# Side-chain swaps in a minibinder against ribosomal protein uL6

The surface this binder covers is a helix, a neighbouring strand and the loops around them, with hydrophobic side chains in the middle and polar or charged ones alongside. It belongs to large ribosomal subunit protein uL6 from Bacteria candidate phyla. The 68-residue minibinder lays its first helix across this patch, with some support from its second. All structures and binding effects here are computed predictions, not measurements.

Target sequence: MSRIGKKPIIIPAGVSITEVKGAVEVKGPKGMVSVPNVQYIKLNITAAEIVVERTNDQKQARANHGLIRSLLQNAVVGVTEGFVKTLKLVGTGYRVQAKGQGISLAVGFSHTVEVPAKDGLSFSVQGNDTIVITGVDKQRVGQIAAEIRSIRPPEPYKGKGVRYQDEVVRRKQGKTASA

Starting binder: NLERKIELMEITTELYLRLMRVLRKDIRELRRKGKGSRKARRKIREVRKWMRKTTKDYFEKMRAILNE

In silico complex, binder last:
Amino acid sequence: MSRIGKKPIIIPAGVSITEVKGAVEVKGPKGMVSVPNVQYIKLNITAAEIVVERTNDQKQARANHGLIRSLLQNAVVGVTEGFVKTLKLVGTGYRVQAKGQGISLAVGFSHTVEVPAKDGLSFSVQGNDTIVITGVDKQRVGQIAAEIRSIRPPEPYKGKGVRYQDEVVRRKQGKTASA
Amino acid sequence: NLERKIELMEITTELYLRLMRVLRKDIRELRRKGKGSRKARRKIREVRKWMRKTTKDYFEKMRAILNE
């Protein structure tokens, strides 16, 4: 039995929750996130908290209950604290630099790969090897981070590539005769 | 929901297209500078392999987004 779906979500100061057609809008100091409505879920919204209730005990209602609770909690955190992903470029000659509100990556191709600014996402370049991605939407921050990493993922021998700051890169030994 | 899926697909698609543009530029430059040399042809094969992998990964990502 999961307890996550039963716990109230605390509404911090500066956050407003508005039900609209098909969605719930969560607004706060850092922006706004829209959370979709799903079947079998009722939201009890007060000034201080949100309680997510399912309307029945069916499997779909239980699944939707946990999903919506998590999305609403992430939205509240996102519009107040924000979400961050940090990427590191590893390898000789691999570098990143700011370009306007976006970034430009040199990762072994003959030309740089430019990633333009996106609404709701902020890029900050530290040194020439670190990208800090912030935003109010956890999924969008994660998605753009994953896509940037995919431009040149870490290779298994030297770990050269773009990786998450906390990523453990599995490395192979260069054994050809014993393998 | 559908609106959410479209947002994620747009991010993935834009970066895919930008990377493919860079890789196509790499091939054109290798053909021009390399003049058919063995070194240039080997590098072009490597870029094409990367392009095929990138495209395969792209369509897998699109299917995953649509199914979730």
């Amino acid at each position: 039995m999961s307890r996550i779906g039963k716990k109230p979500i605390i509404i911090p100061a500066g956050v407003s929750i508005t039900e609209v057609k098909g969605a719930v809008e969560v607004k706060g100091p850092k922006g706004m996130v829209s959370v979709p409505n799903v079947q079998y879920i009722k939201l009890n919204i007060t000034a201080a908290e949100i309680v997510v209730e399912r309307t029945n005990d069916q499997k779909q209602a239980r699944a939707n209950h946990g999903l919506i609770r998590s999305l609403l909690q992430n939205a509240v955190v996102g519009v107040t604290e924000g979400f961050v992903k940090t990427l590191k470029l590893v390898g000789t000659g691999y570098r990143v630099q700011a370009k306007g509100q976006g970034i430009s990556l040199a990762v072994g191709f003959s030309h740089t790969v430019e990633v333009p600014a996106k609404d709701g996402l902020s890029f900050s370049v530290q040194g020439n090897d670190t990208i800090v991605i912030t935003g109010v939407d956890k999924q969008r921050v994660g998605q753009i981070a994953a896509e940037i990493r995919s431009i040149r993922p870490p290779e298994p021998y030297k770990g050269k590539g773009v990786r998450y700051q906390d990523e453990v890169v599995r490395r192979k030994q260069g054994k050809t005769a014993s393998a | 929901n559908l609106e959410r899926k479209i947002e994620l697909m747009e991010i993935t698609t834009e970066l895919y297209l930008r990377l493919m543009r860079v890789l196509r530029k790499d091939i054109r430059e290798l053909r021009r500078k390399g003049k058919g040399s063995r070194k240039a042809r080997r590098k072009i094969r490597e870029v094409r392999k990367w392009m095929r992998k990138t495209t395969k990964d792209y369509f897998e990502k699109m299917r995953a987004i649509l199914n979730e």

Each mutant is made from the parent, meaning the best design so far.

## 1. E7A and K61R

The E7A/K61R mutant is predicted to associate less readily than the parent. In the parent, E7 on the first helix sits near the like charge of target D137, while K61 on the second forms a salt bridge with target E147 and a hydrogen bond with S150. The mutant has no reliable pose, so neither swap can be singled out. Both are dropped.

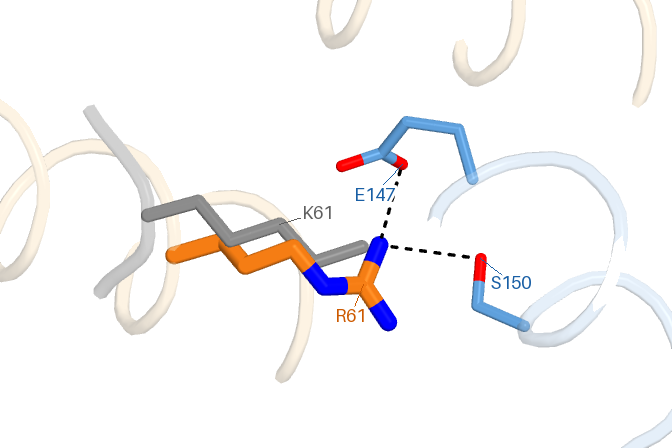
K61R beside target E147 and S150, with the old side chain gray, the new one orange and target residues blue. The close-ups each come from a single predicted structure, whose polar contacts are dashed; the discussion ignores those that don't recur across predictions.

## 2. L15F and E29D

With L15F and E29D, predicted association improves greatly. L15, midway along the first helix, rests against target V115, I144 and E147. Phenylalanine keeps these contacts and also reaches I148 and I151, plausibly filling the hydrophobic patch better. The shorter binder D29 hydrogen-bonds to target H111, which loses its bond to binder D26. The credit cannot be divided, and both swaps carry forward.

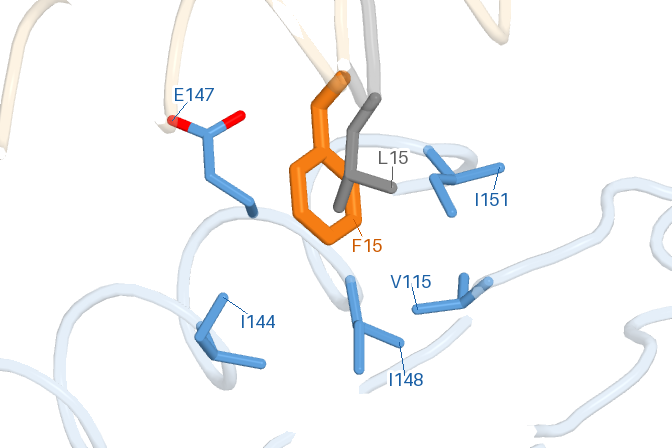
L15F among target V115, I144, E147, I148 and I151.

## 3. T12Y

After T12Y, affinity is expected to fall sharply. The parent's small threonine hydrogen-bonds to Q143 and E147 on the target helix. Tyrosine probably cannot fit there or place its hydroxyl equivalently, although no dependable pose confirms this. T12 stays.

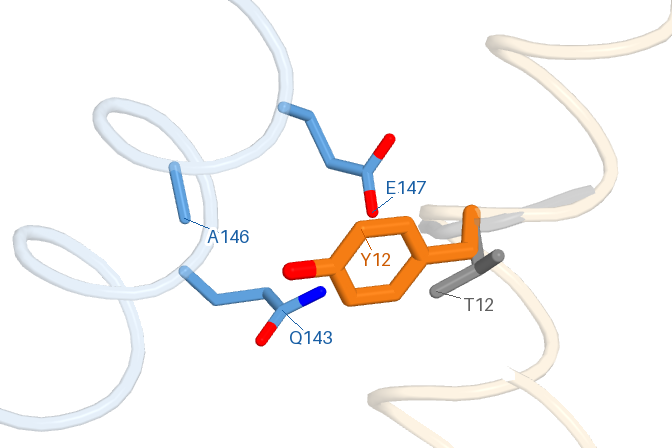
T12Y laid onto the parent's pose, near target Q143, A146 and E147.

## 4. F15Y

The F15Y mutant is modelled as associating less readily than the parent. The binder adopts a different pose, with Y15 against target I10 and P12. A likely reason is that the original hydrophobic patch accommodates an added hydroxyl poorly. F15 stays.

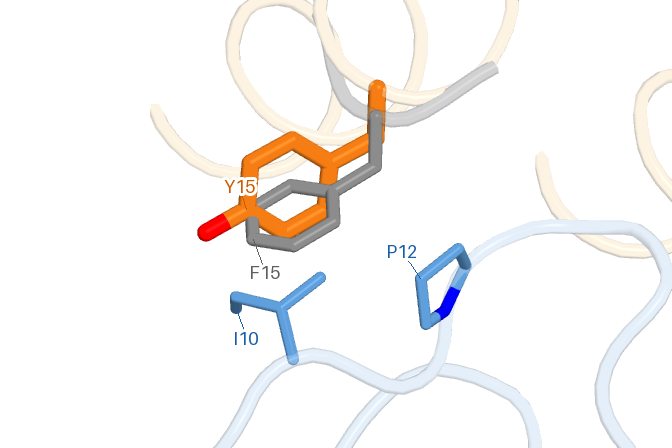
F15Y near target I10 and P12, with the parent laid onto the new pose.

## 5. F15M and D29E

With F15M and D29E, computed association deteriorates. Methionine retains most of the ring's neighbours but misses target I148. Binder E29 still hydrogen-bonds to target H111, and binder D26 regains its bond there. That suggests poorer packing is the cost, though the swaps are not separated. Neither is kept.

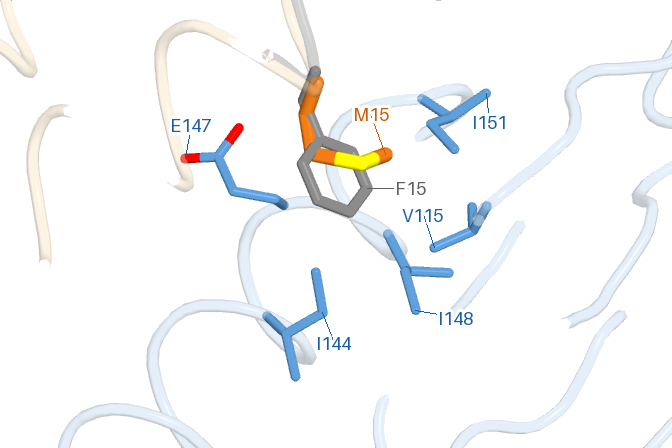
F15M among target V115, I144, E147, I148 and I151.

## 6. E68Q

Following E68Q, affinity is predicted to increase. The swap removes a negative charge from the binder's last residue, but neither side chain touches the target consistently, so the contacts do not explain the gain. This mutant becomes the parent.

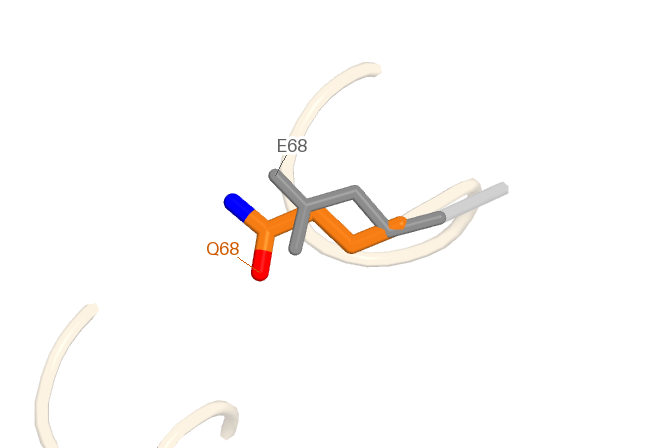
E68Q, with no target residue close enough to draw.

## 7. F15M and Y16F

The F15M/Y16F mutant is expected to associate less readily than the parent. Methionine again misses target I148, and a salt bridge that the parent makes between binder E7 and target R140 disappears. Binder position 16 has no lasting target contact either way. Suspicion again falls on methionine, without proof, and both swaps are discarded.

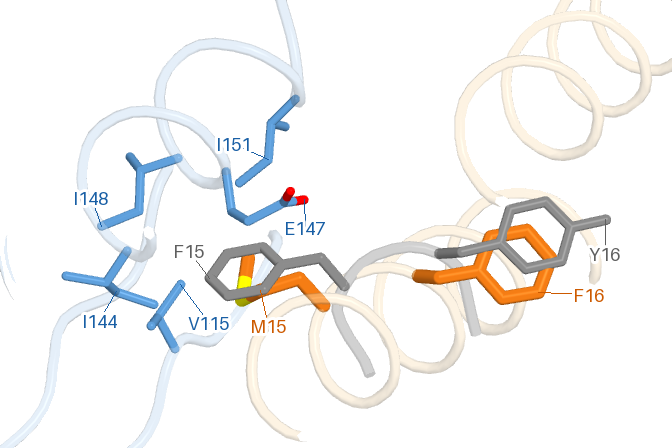
F15M and Y16F, with target V115, I144, E147, I148 and I151.

## 8. L8Q

With L8Q, modelled association improves. Leucine, early in the first helix, leans on target Q143. Glutamine touches both Q139 and Q143 and adds a backbone-mediated hydrogen bond with Q143. An amide seems to suit this polar stretch better than a hydrocarbon does. Q8 carries forward, although binder R4 loses its packing against target Q139.

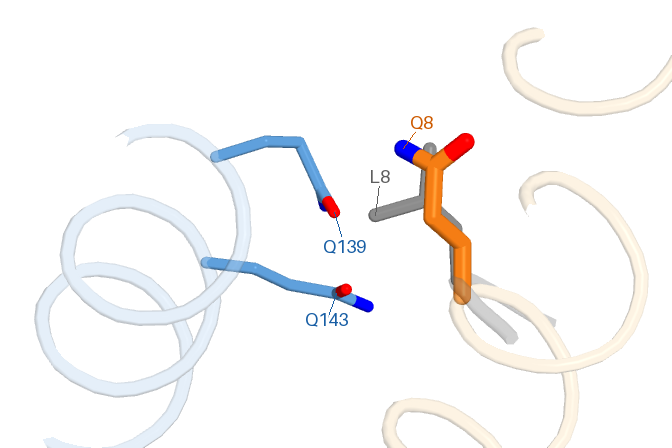
L8Q beside target Q139 and Q143.

## 9. F15T and D26A

Given F15T and D26A, predicted affinity drops steeply, and no trustworthy pose emerges. Threonine is probably too small to span the patch under the parent's F15, and alanine cannot reproduce the side-chain hydrogen bond from D26 to the backbone of target S110. Either could contribute, and neither is kept.

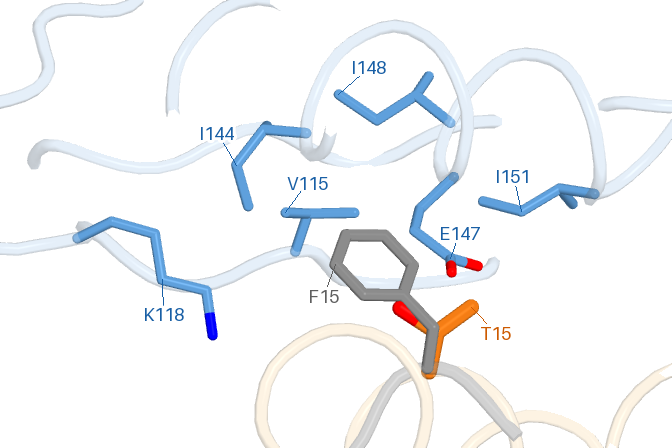
F15T laid onto the parent's pose, with target V115, K118, I144, E147, I148 and I151.

## 10. L19Y

The L19Y mutant is predicted to associate far less readily than the parent. Tyrosine keeps leucine's contacts with target F109 and I151 and even hydrogen-bonds to the I151 backbone. However, binder K61 loses its packing against target E147 and its bond to S150. The bulkier ring may disturb the nearby fit by more than its new bond repays. L19 stays.

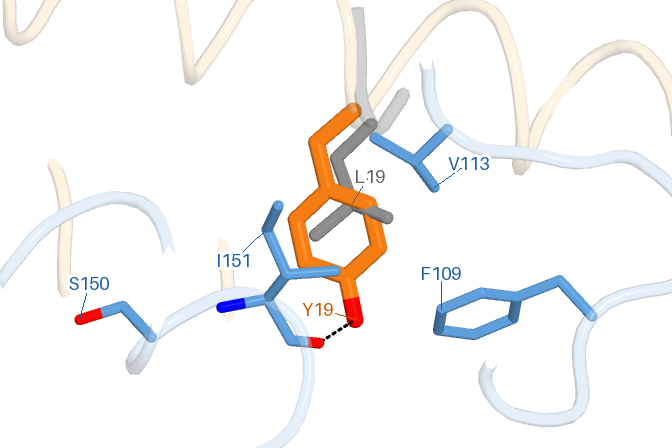
L19Y among target F109, V113, S150 and I151.

## 11. F15H and R18M

With F15H and R18M, computed association deteriorates badly. The more polar histidine leaves the hydrophobic residues, touching target E147 and hydrogen-bonding to S150. Binder position 18 moves from target P116 to I151. Binder R4 and Q8 also lose their links to target D137 and Q143, respectively, suggesting disruption along the helix. The parent stands.

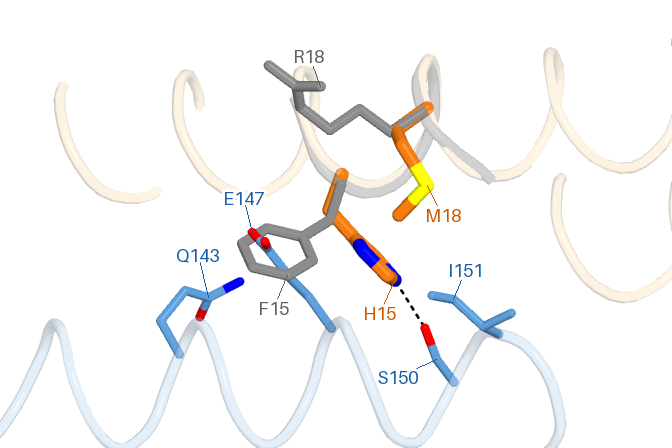
F15H and R18M near target Q143, E147, S150 and I151, with the parent laid onto the new pose.

## 12. R4D and R18W

After R4D and R18W, affinity is expected to decrease greatly. Reversing the charge of R4 removes its salt bridge to target D137, while tryptophan trades arginine's contact with target P116 for V113 and I151. The pose shifts, and binder Q8 lets go of target Q143. Charge reversal, added bulk or both could be responsible. Neither swap survives.

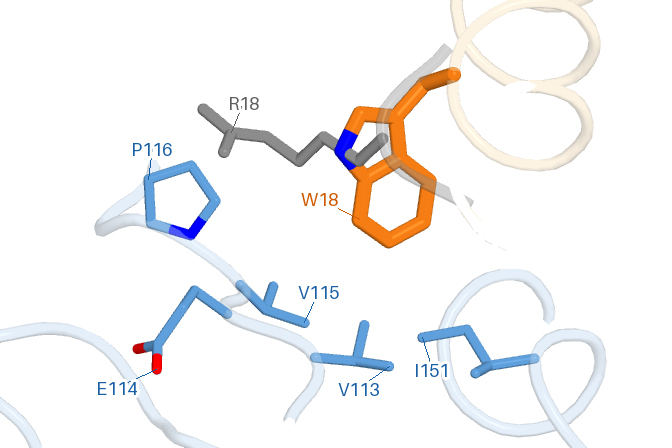
R18W with target V113, E114, V115, P116 and I151.

## 13. E7G

The E7G mutant is predicted to associate about as readily as the parent. Glycine gives up the salt bridge to target R140, which suggests that this pairing adds little overall. The parent keeps E7.

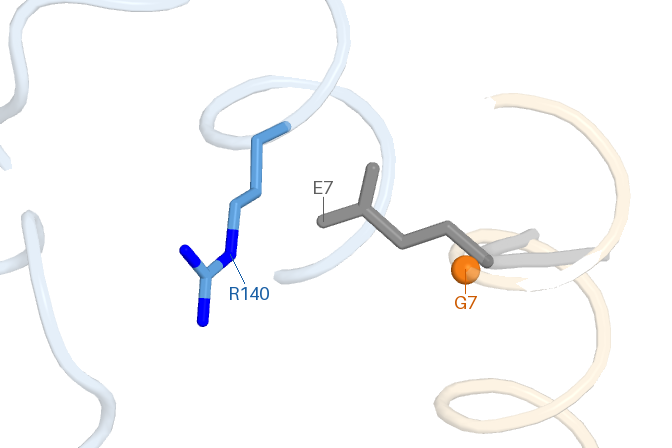
E7G beside target R140.

## 14. D26S

With D26S, modelled association roughly holds. Aspartate touches S110 in the target loop and hydrogen-bonds to its backbone. Serine also bonds to S110, so a small neutral polar group appears sufficient. The parent is unchanged.

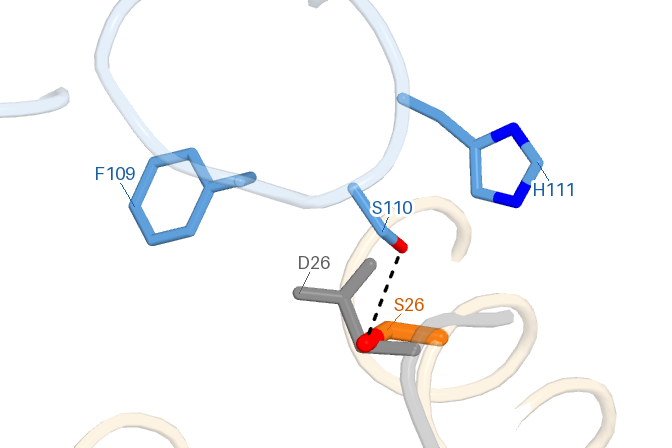
D26S near target F109, S110 and H111.

## 15. E7N

Following E7N, predicted affinity stays about level. Neutral asparagine only grazes target R140, where glutamate forms a salt bridge. As with glycine, the charge looks dispensable, but with no gain E7 remains.

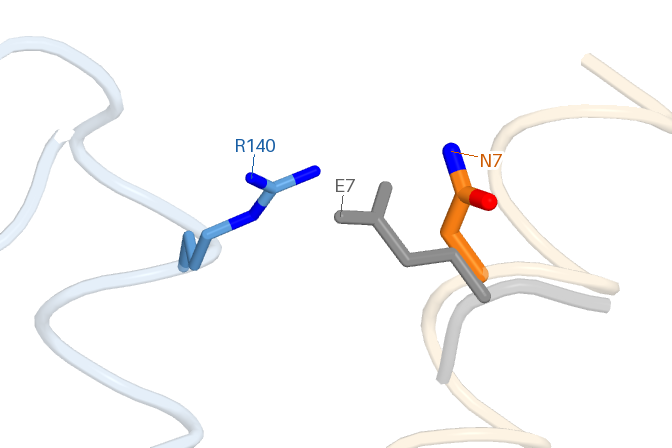
E7N beside target R140.

## 16. F15H and V22L

The F15H/V22L mutant is expected to associate much less readily than the parent. Histidine again trades hydrophobic packing for a bond to target S150. Leucine keeps valine's contacts with target H111 and V113 but loses F109. The pose shifts, breaking the salt bridges of binder R4 and E7. The resemblance to the other F15H mutant implicates histidine, though it is never tested alone. Both swaps are dropped.

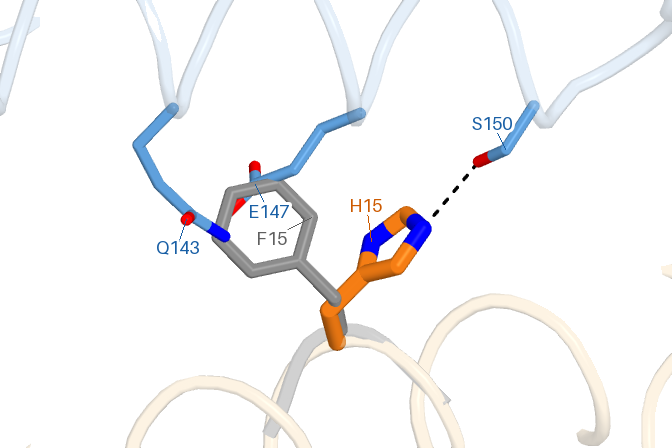
F15H near target Q143, E147 and S150, with the parent laid onto the new pose.

## What this target wants from a binder

The best design is mutant 8, which carries L8Q, L15F, E29D and E68Q. It has a confidently modelled interface and is predicted to bind far better than the starting binder.

Final binder: NLERKIEQMEITTEFYLRLMRVLRKDIRDLRRKGKGSRKARRKIREVRKWMRKTTKDYFEKMRAILNQ

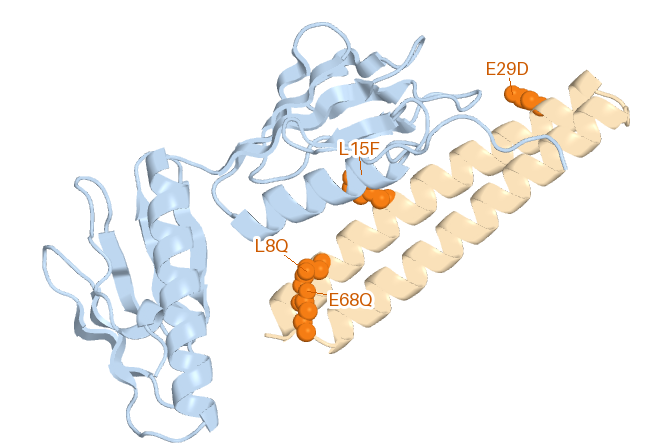
The final complex, with the target pale blue, the binder pale orange and side chains that differ from the start as orange spheres.

The predictions favor a closely fitted hydrophobic centre. Binder F15 covers target V115, I144, I148 and I151, while binder L19, V22, L23 and W50 gather around target F109. Every mutant that replaces F15 fares worse, although only tyrosine is tested alone.

Around that centre, they favor polar partners for the target helix: glutamine at binder position 8 and the compact threonine at 12. The salt bridges from binder R4 to target D137 and from binder K61 to target E147 look worth preserving, as does binder R18, though that evidence comes from paired swaps. Binder positions 7 and 26 tolerate the neutral replacements tried singly, and the benefit of Q68 remains unexplained.

The predictions argue against tyrosine at binder positions 12, 15 and 19, and more tentatively against smaller or more polar side chains at 15. Avoid gaining a hydrogen bond at the expense of the surrounding fit.